Target, the NarL-family two-component response regulator DesR from Geodermatophilus sabuli: MIRILLADDHPVLRHVLVPLIAEAGDMAVVAECESGDELLHEGLRVRPDVVLVDPELPGMDPLQASCELHEQLPRVRVLVHARCFSLVTFSRAQRLGAVGYLLKSDGLDDLPRRIRAVVGGATAWTPGAPAR

Starting nanobody binder, numbered sequentially along its chain: DVQLVESGGGLVQPGGSLRLSCAASGDLSGLLLMGWYRQAPGKQRELVATILRTGNAHYADSVKGRFTISRDNAKNTVYLQMNSLRPEDTAVYYCNAILESPEPANKDYWGQGTLVTVSS

Structure prediction before any mutation:
Amino acid sequence: MIRILLADDHPVLRHVLVPLIAEAGDMAVVAECESGDELLHEGLRVRPDVVLVDPELPGMDPLQASCELHEQLPRVRVLVHARCFSLVTFSRAQRLGAVGYLLKSDGLDDLPRRIRAVVGGATAWTPGAPAR
Amino acid sequence: DVQLVESGGGLVQPGGSLRLSCAASGDLSGLLLMGWYRQAPGKQRELVATILRTGNAHYADSVKGRFTISRDNAKNTVYLQMNSLRPEDTAVYYCNAILESPEPANKDYWGQGTLVTVSS
Repeated sequence: MIRILLADDHPVLRHVLVPLIAEAGDMAVVAECESGDELLHEGLRVRPDVVLVDPELPGMDPLQASCELHEQLPRVRVLVHARCFSLVTFSRAQRLGAVGYLLKSDGLDDLPRRIRAVVGGATAWTPGAPAR
Repeated sequence: DVQLVESGGGLVQPGGSLRLSCAASGDLSGLLLMGWYRQAPGKQRELVATILRTGNAHYADSVKGRFTISRDNAKNTVYLQMNSLRPEDTAVYYCNAILESPEPANKDYWGQGTLVTVSS
């Protein structure tokens, strides 16, 4: 069972994502955060396999919080789930050790496949990266 | 089991200082994080500062440069030095600790809180 921390401040999106992830059958959302202030605490509390993080959460910088979580819990994979492409954010995610950068605009139905891939050791960078 | 006891709250004038203490007792094996949260009347509980087992500290933007978190490992006590206090800092301050557990989730402990009032 892949355990996911969903860090996203849009309640309607989380309402869609939680059951979508559960329907995959091999993964579940075990905690939700609406701010970067909650992310480090909740991540340490629940010990997820994957953090699916919106890089534009309010509060503490969510990428920095995710990086710190990974340093404390090295098995955690950080997967960025951005509203739109930002080269600055994409580059920063790579430097901070994220394993992927996905766009919400690419739809949600492929998300379970991408999550399985990063748990299995692959990376999941959006098509704007080299070698699609 | 783990118990957290806060102390050091009180009434202070704007611009003043207070030092909060959180004494941890019980089995502290596997401590990952200790920290301070606060809750003002009618508001959600919010992060103030945390300190990881490694000694790395993190602060909310609203307190950076004014508050300092520190830990005395010999006493299992975490401190919050609060300088340049403002009325907006008025809240109940809660101590928190997260400890490793053999369960999938880690253990999450909270103190009962200490009141800080900043009033002119």

Every structure here, and every verdict on whether binding rises, falls or holds, is computed rather than measured.

## Mutant 1: position 52

What does phenylalanine in place of Leu52, in the binder's CDR2, do to binding?

Prediction: It is expected to reduce affinity greatly. Leu52 rests against the target's Leu40 and Glu68, whereas the mutant cannot be placed reliably on the target. A rigid aromatic ring may fit this spot less well than leucine does. The starting design remains the parent, the design on which the next mutant is built.

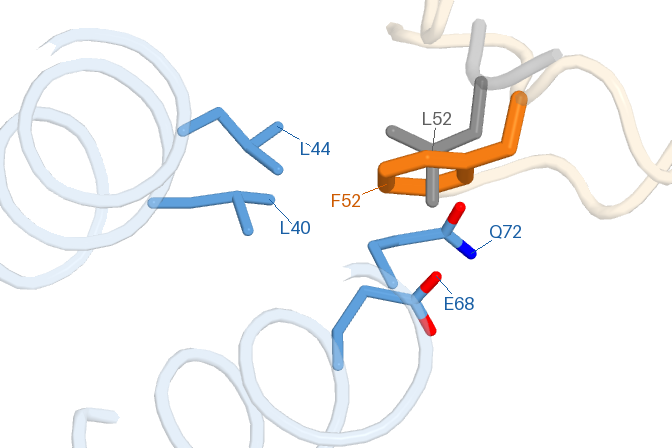
Phenylalanine in place of Leu52, with the old side chain gray, the new one orange, and target residues Leu40, Leu44, Glu68 and Gln72 blue. The close-ups each come from a single predicted structure, whose polar contacts are dashed; the text follows the consensus of the predictions, so the two can differ.

## Mutant 2: position 108

Does serine in place of Asp108, which removes a negative charge from CDR3, make a difference?

Prediction: Modelled binding is essentially unchanged. Aspartate and serine both lie against the target's Arg45, which suggests that this contact does not depend on the charge. The parent keeps Asp108.

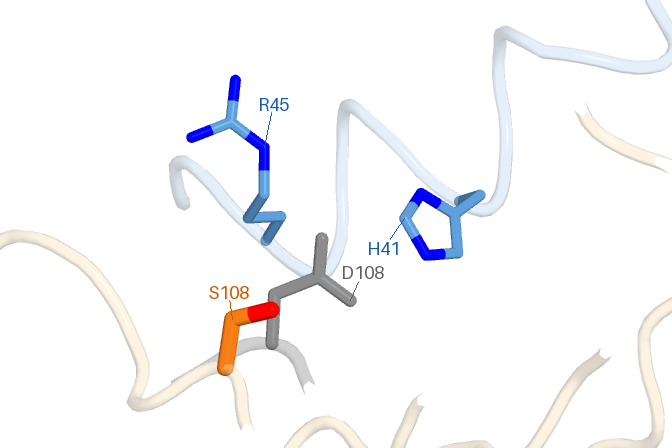
Serine in place of Asp108, beside the target's His41 and Arg45.

## Mutant 3: position 106

How does the binder fare with aspartate in place of Asn106 in CDR3?

Prediction: It is a far poorer predicted binder. Asn106 hydrogen-bonds to the target's Leu44 backbone and to Arg47, and it nestles against Arg45, pairing with it backbone to backbone. The mutant has no dependable bound model. Aspartate keeps the shape but lacks the amide's hydrogen-bond donor, probably needed for the Leu44 backbone. Asn106 stays.

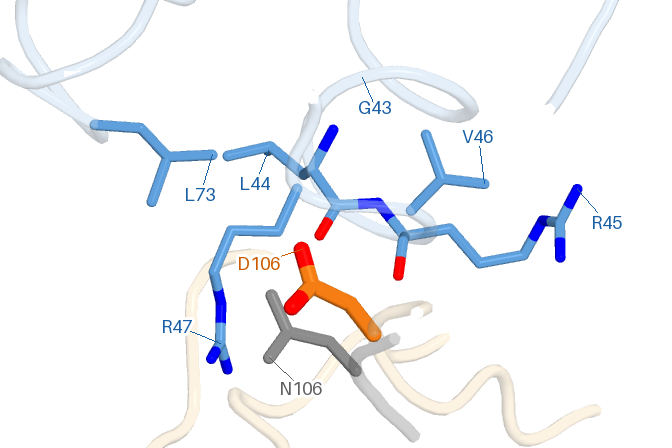
Aspartate in place of Asn106, overlaid on the parent's pose near the target's Leu44, Arg45, Val46 and Arg47.

## Mutant 4: position 106

What about a small, neutral serine in place of Asn106?

Prediction: This substitution is predicted to impair binding severely. No convincing complex emerges. Serine can donate a hydrogen bond but is shorter, so the aspartate and serine results together suggest that engaging the target from Leu44 to Arg47 takes both the reach and the chemistry of asparagine. The parent is unchanged.

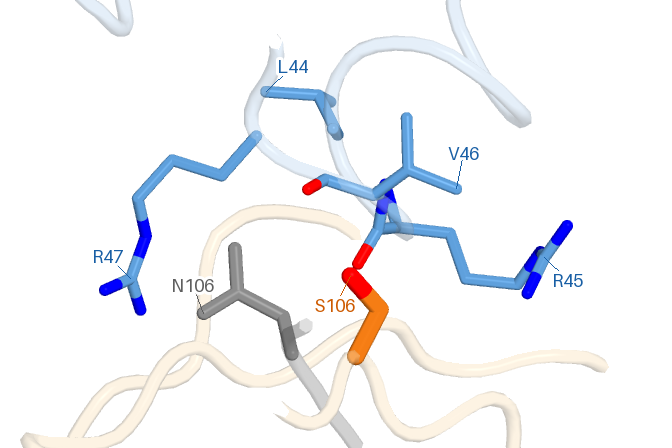
Serine in place of Asn106, overlaid on the parent's pose with the target's Leu44, Arg45, Val46 and Arg47.

## Mutant 5: positions 33, 101 and 103

What follows from lysine in place of Leu33 in CDR1, with alanine in place of Ser101 and aspartate in place of Glu103 in CDR3?

Prediction: The mutant outperforms the parent in silico. Lys33 keeps leucine's contact with the target's Leu44 and adds a hydrogen bond to His41, as suits a long hydrocarbon chain with a polar tip. Ala101 preserves a backbone hydrogen bond to the target's Arg47, which needs no serine hydroxyl. Asp103 forms a salt bridge with that arginine, where Glu103 made a backbone hydrogen bond.

Elsewhere in the binder, Trp110 settles against the target's His41, while Asn96 loses its hydrogen bond to it. No single substitution can be credited, and all three pass into the new parent.

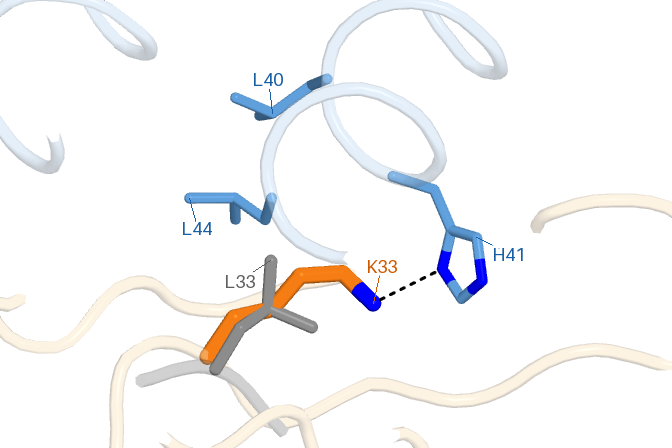
Lysine in place of Leu33, with the target's Leu40, His41 and Leu44.

## Mutant 6: position 52

On this new parent, what is the effect of phenylalanine in place of Leu52?

Prediction: It is predicted to diminish binding. The ring touches the target's Leu40 and Glu68, as leucine does, and also reaches Gln72. These contacts do not explain the loss, but they caution that touching more of the target need not mean fitting it better. Leu52 is retained.

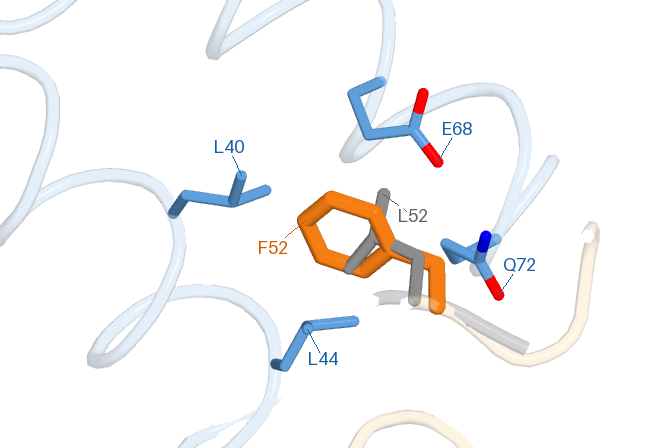
Phenylalanine in place of Leu52, among the target's Leu40, Leu44, Glu68 and Gln72.

## Mutant 7: position 52

How does an isomer do, with isoleucine in place of Leu52?

Prediction: Affinity is expected to fall sharply. Leucine's packing against the target's Leu40 and Glu68 gives way to a model with no trustworthy placement. Isoleucine is just as large and similarly hydrophobic but branches nearer the backbone, so shape seems to matter here. The substitution is dropped.

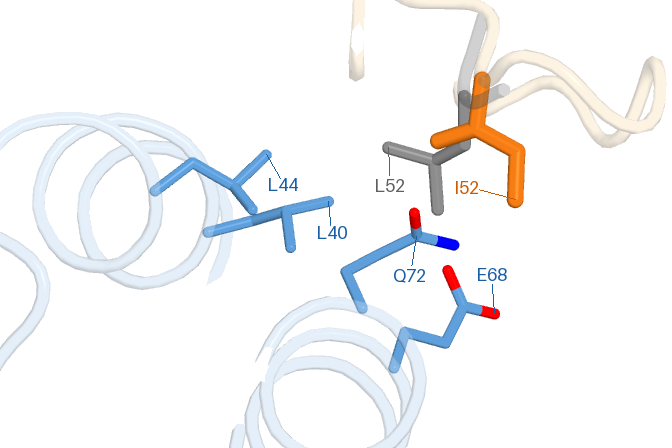
Isoleucine in place of Leu52, superimposed on the parent's pose by the target's Leu40, Leu44, Glu68 and Gln72.

## Mutant 8: position 105

What happens with proline in place of Ala105 in CDR3?

Prediction: The substitution is expected to enhance affinity. Alanine only grazes the target's Arg3, Arg45, Val46 and Arg47, and proline merely brushes Arg45 and Val46. The gains appear elsewhere: the binder's Pro104 now leans on the target's Arg47, and its Asn56 hydrogen-bonds to Glu68. Proline restricts the backbone and may steady the loop in a shape suited to binding. This mutant becomes the parent.

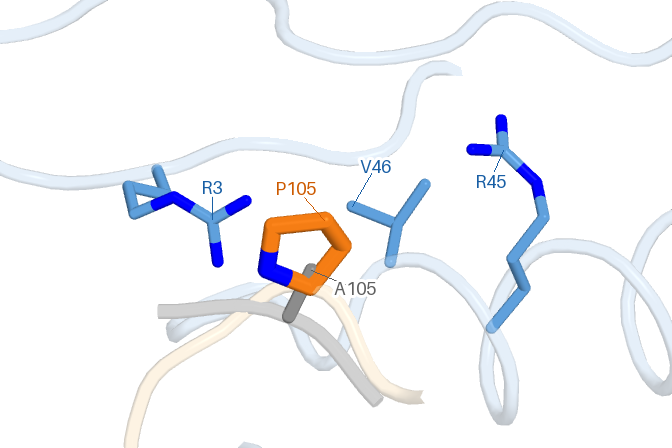
Proline in place of Ala105, near the target's Arg3, Arg45 and Val46.

## Mutant 9: positions 52, 101 and 104

What comes of combining phenylalanine in place of Leu52, serine in place of Ala101 and arginine in place of Pro104?

Prediction: The combination underperforms badly in silico. In the parent, Leu52 meets the target's Glu68, the Ala101 backbone bonds to Arg47, and Pro104 lies against Arg3 and Arg47. The mutant finds no credible pose. Phenylalanine is already unfavorable alone, and an arginine beside target arginines may add repulsion, but their shares cannot be separated. None of the three is kept.

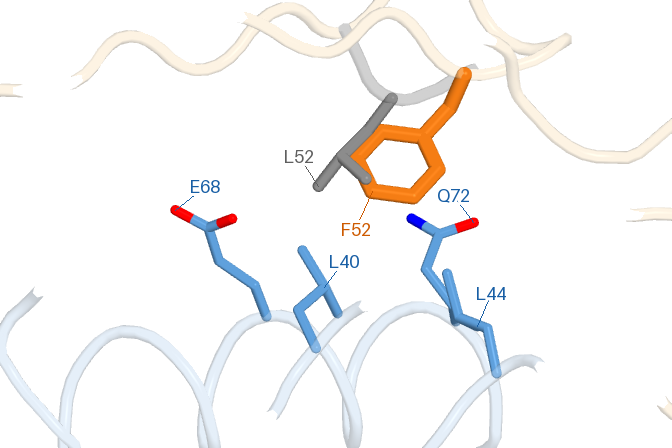
Phenylalanine in place of Leu52, shown with the target's Leu40, Leu44, Glu68 and Gln72.

## Mutant 10: position 100

How does binding respond to phenylalanine in place of Glu100 in CDR3?

Prediction: The mutant is a much poorer predicted binder. Glu100 makes only glancing contact with the target's Arg47, yet the mutant cannot be positioned with confidence. So light a contact does not explain the loss. Perhaps the negative charge helps near that arginine, or the ring disturbs the loop. Glu100 stays.

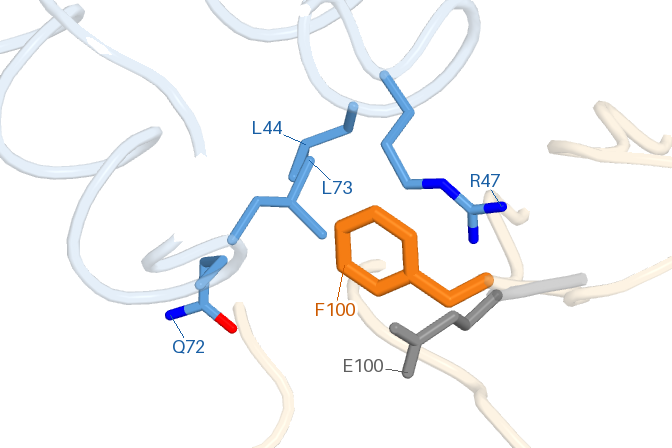
Phenylalanine in place of Glu100, overlaid on the parent's pose with the target's Leu44, Arg47, Gln72 and Leu73.

## Mutant 11: positions 52, 102 and 104

What if phenylalanine in place of Leu52 comes with arginines in place of Pro102 and Pro104?

Prediction: Together they are predicted to diminish binding drastically. The parent's Pro102 bonds through its backbone to the target's Arg47, Pro104 sits against Arg3 and Arg47, and Leu52 touches Glu68. No reliable complex is found for the mutant. Beyond any cost of the ring, the arginines plausibly loosen CDR3 and bring positive charge to a positive patch. The parent stands.

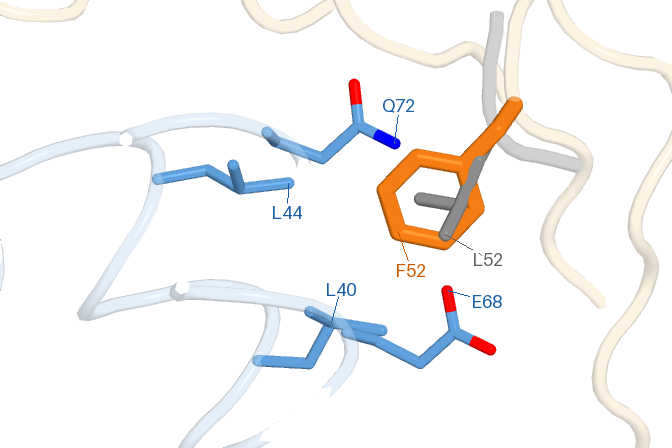
Phenylalanine in place of Leu52, laid onto the parent's pose beside the target's Leu40, Leu44, Glu68 and Gln72.

## Mutant 12: position 102

What does glycine in place of Pro102 do by itself?

Prediction: It is expected to reduce affinity steeply. Glycine could in principle make proline's backbone hydrogen bond to the target's Arg47, but the mutant has no well-defined bound pose. A likely reading is that proline holds the backbone in position, while glycine lets it wander. Pro102 is retained.

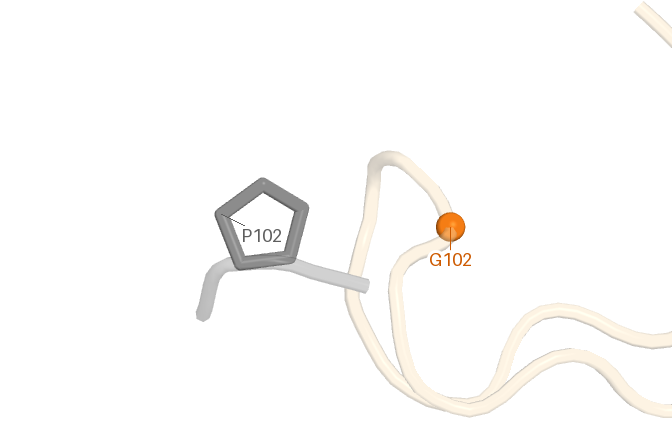
Glycine in place of Pro102, overlaid on the parent's pose, with no target residue near enough to draw.

## Mutant 13: position 52

With Pro105 now present, how does phenylalanine in place of Leu52 fare alone?

Prediction: It underperforms the parent in silico. Leucine here touches the target's Glu68, while the ring also spreads onto Leu40, Leu44 and Gln72. The binder's Glu100 gains a salt bridge to Arg47, but its Lys33 no longer packs against His41 and its Asn56 loses the hydrogen bond to Glu68. The extra bulk may nudge the binder out of its better fit. Leucine stays.

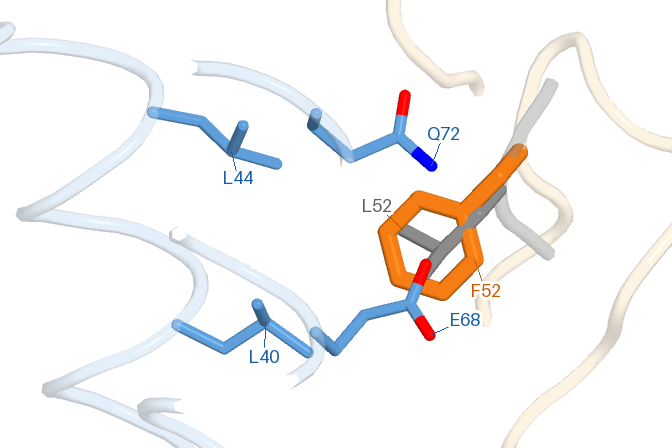
Phenylalanine in place of Leu52, next to the target's Leu40, Leu44, Glu68 and Gln72.

## Mutant 14: positions 52, 58 and 104

Where does phenylalanine in place of Leu52 lead when joined by arginines in place of His58 in CDR2 and Pro104 in CDR3?

Prediction: The set is predicted to impair binding greatly. Phe52 adds the target's Leu40 and Gln72 to its Glu68 contact, while Arg58 keeps histidine's contact with Met60 but not with Glu68. Arg104 forms a salt bridge with the target's Asp49 and bonds to the Arg47 backbone, yet its charge sits close to Arg3 and Arg47, where proline was neutral.

The binder also loses Lys33's packing against His41 and the hydrogen bonds from Asn56 to Glu68 and Pro102 to Arg47. Repulsion may outweigh the new bonds, though no substitution is isolated here. All three are discarded.

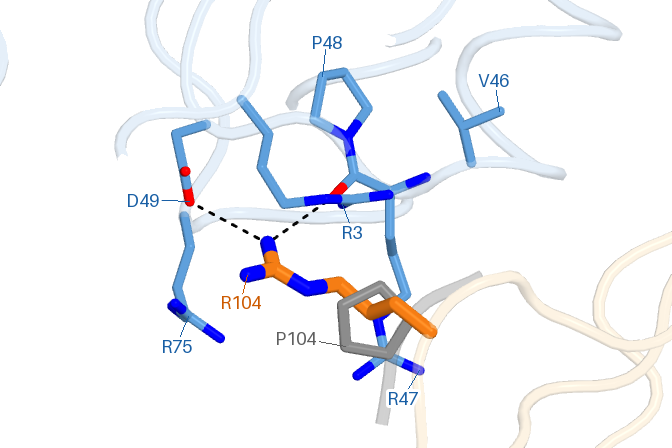
Arginine in place of Pro104, with target residues including Arg3, Arg47, Asp49 and Arg75.

## Mutant 15: position 33

What is the result of serine in place of Lys33 in CDR1?

Prediction: Expected affinity stays about level. Lysine hydrogen-bonds to the target's His41 and lies against it and Leu44, whereas serine just skims Leu44. The binder's Tyr37 also loses its hydrogen bond to His41, and Trp110 its packing there.

In apparent compensation, the binder's His58 meets the target's Leu40, Pro105 meets Val46, and Glu100 forms a salt bridge with Arg47. Lysine thus seems dispensable, but with no clear gain the parent keeps it.

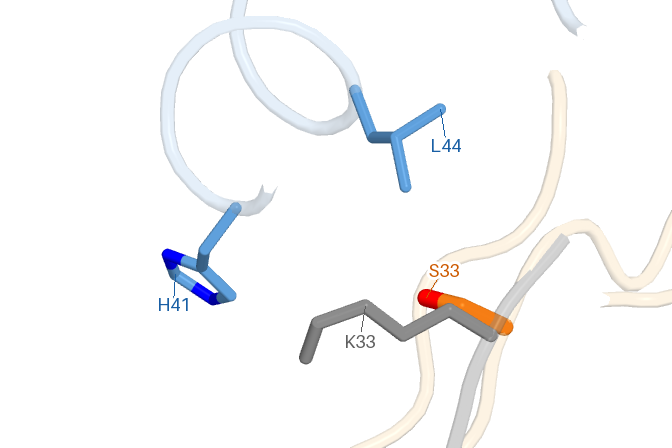
Serine in place of Lys33, by the target's His41 and Leu44.

## Mutant 16: positions 56, 98 and 106

How do aspartates in place of Asn56 in CDR2 and Ile98 in CDR3 combine with tyrosine in place of Asn106?

Prediction: They yield a far poorer predicted binder. The mutant's placement is too uncertain to read, but each substitution has a plausible cost. Asp56 puts a negative charge where asparagine bonded to the target's acidic Glu68. Asp98 replaces a hydrophobic side chain seated on His41, Leu44 and Arg45. Tyr106 trades the amide that engages Leu44 and Arg47 for a bulky ring. None is carried forward.

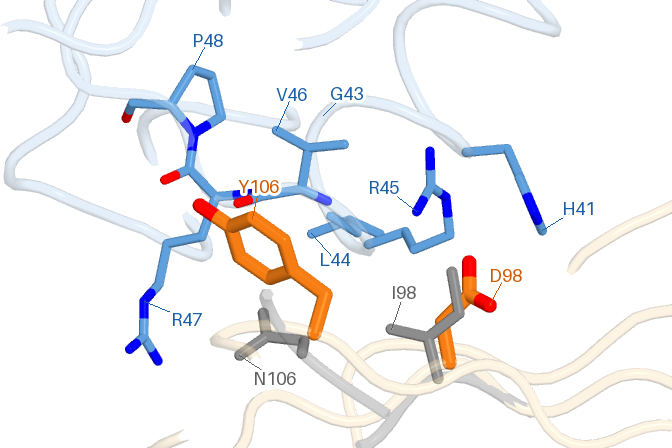
Tyrosine in place of Asn106 and aspartate in place of Ile98, overlaid on the parent's pose near the target's His41, Leu44, Arg45 and Arg47.

## Mutant 17: positions 33, 56 and 104

What about serines in place of Lys33 and Asn56, with arginine in place of Pro104?

Prediction: This mutant underperforms by a wide margin in silico. In the parent, Lys33 engages the target's His41 and Leu44, Asn56 its Glu68, and Pro104 its Arg3 and Arg47. The mutant gives no dependable complex. Since Ser33 is tolerated alone, suspicion falls on the other substitutions or on the combination. The parent is kept.

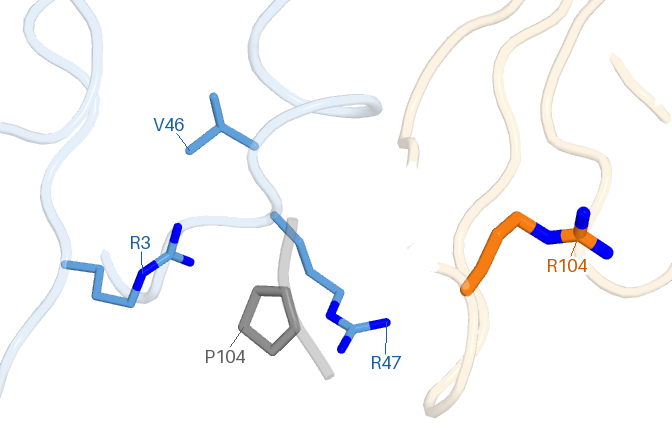
Arginine in place of Pro104, superimposed on the parent's pose with the target's Arg3, Val46 and Arg47.

## What this target wants

The best design overall is mutant 8, carrying Lys33, Ala101, Asp103 and Pro105. It is a far better predicted binder than the start, with moderate confidence in its modelled interface.

Its sequence: DVQLVESGGGLVQPGGSLRLSCAASGDLSGLLKMGWYRQAPGKQRELVATILRTGNAHYADSVKGRFTISRDNAKNTVYLQMNSLRPEDTAVYYCNAILEAPDPPNKDYWGQGTLVTVSS

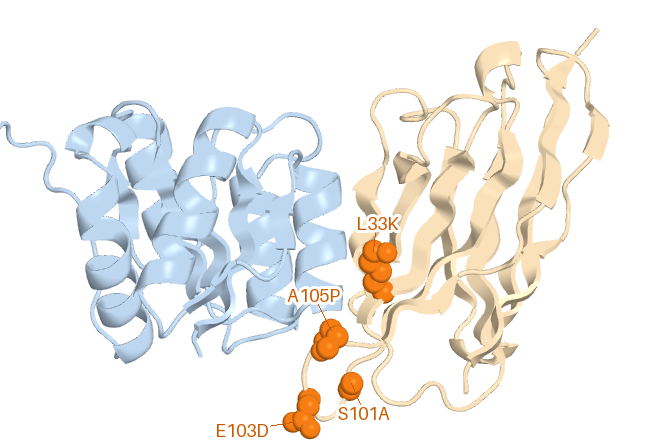
The final complex, with the target pale blue, the binder pale orange, and side chains that differ from the start as orange spheres.

The predictions favor a CDR3 that appears firmly shaped against the target's Leu44, Arg45 and Arg47. They prefer asparagine at binder position 106 and prolines at 102 and 105. The best design also keeps hydrophobic Ile98, Pro104 and acidic residues at 100 and 103, though of these only Glu100 is tested alone.

In CDR2, they favor leucine at 52, accompanied by Asn56 and His58 around the target's Glu68. Near the target's His41, which the binder's framework Tyr37 and Trp110 contact, there is more latitude: positions 33 and 108 each tolerate serine.

They disfavor phenylalanine or isoleucine at 52, phenylalanine at 100, glycine at 102 and every replacement tried for Asn106. Arginine at 104, facing the target's Arg3 and Arg47, also looks best avoided, although that evidence comes only from combined substitutions.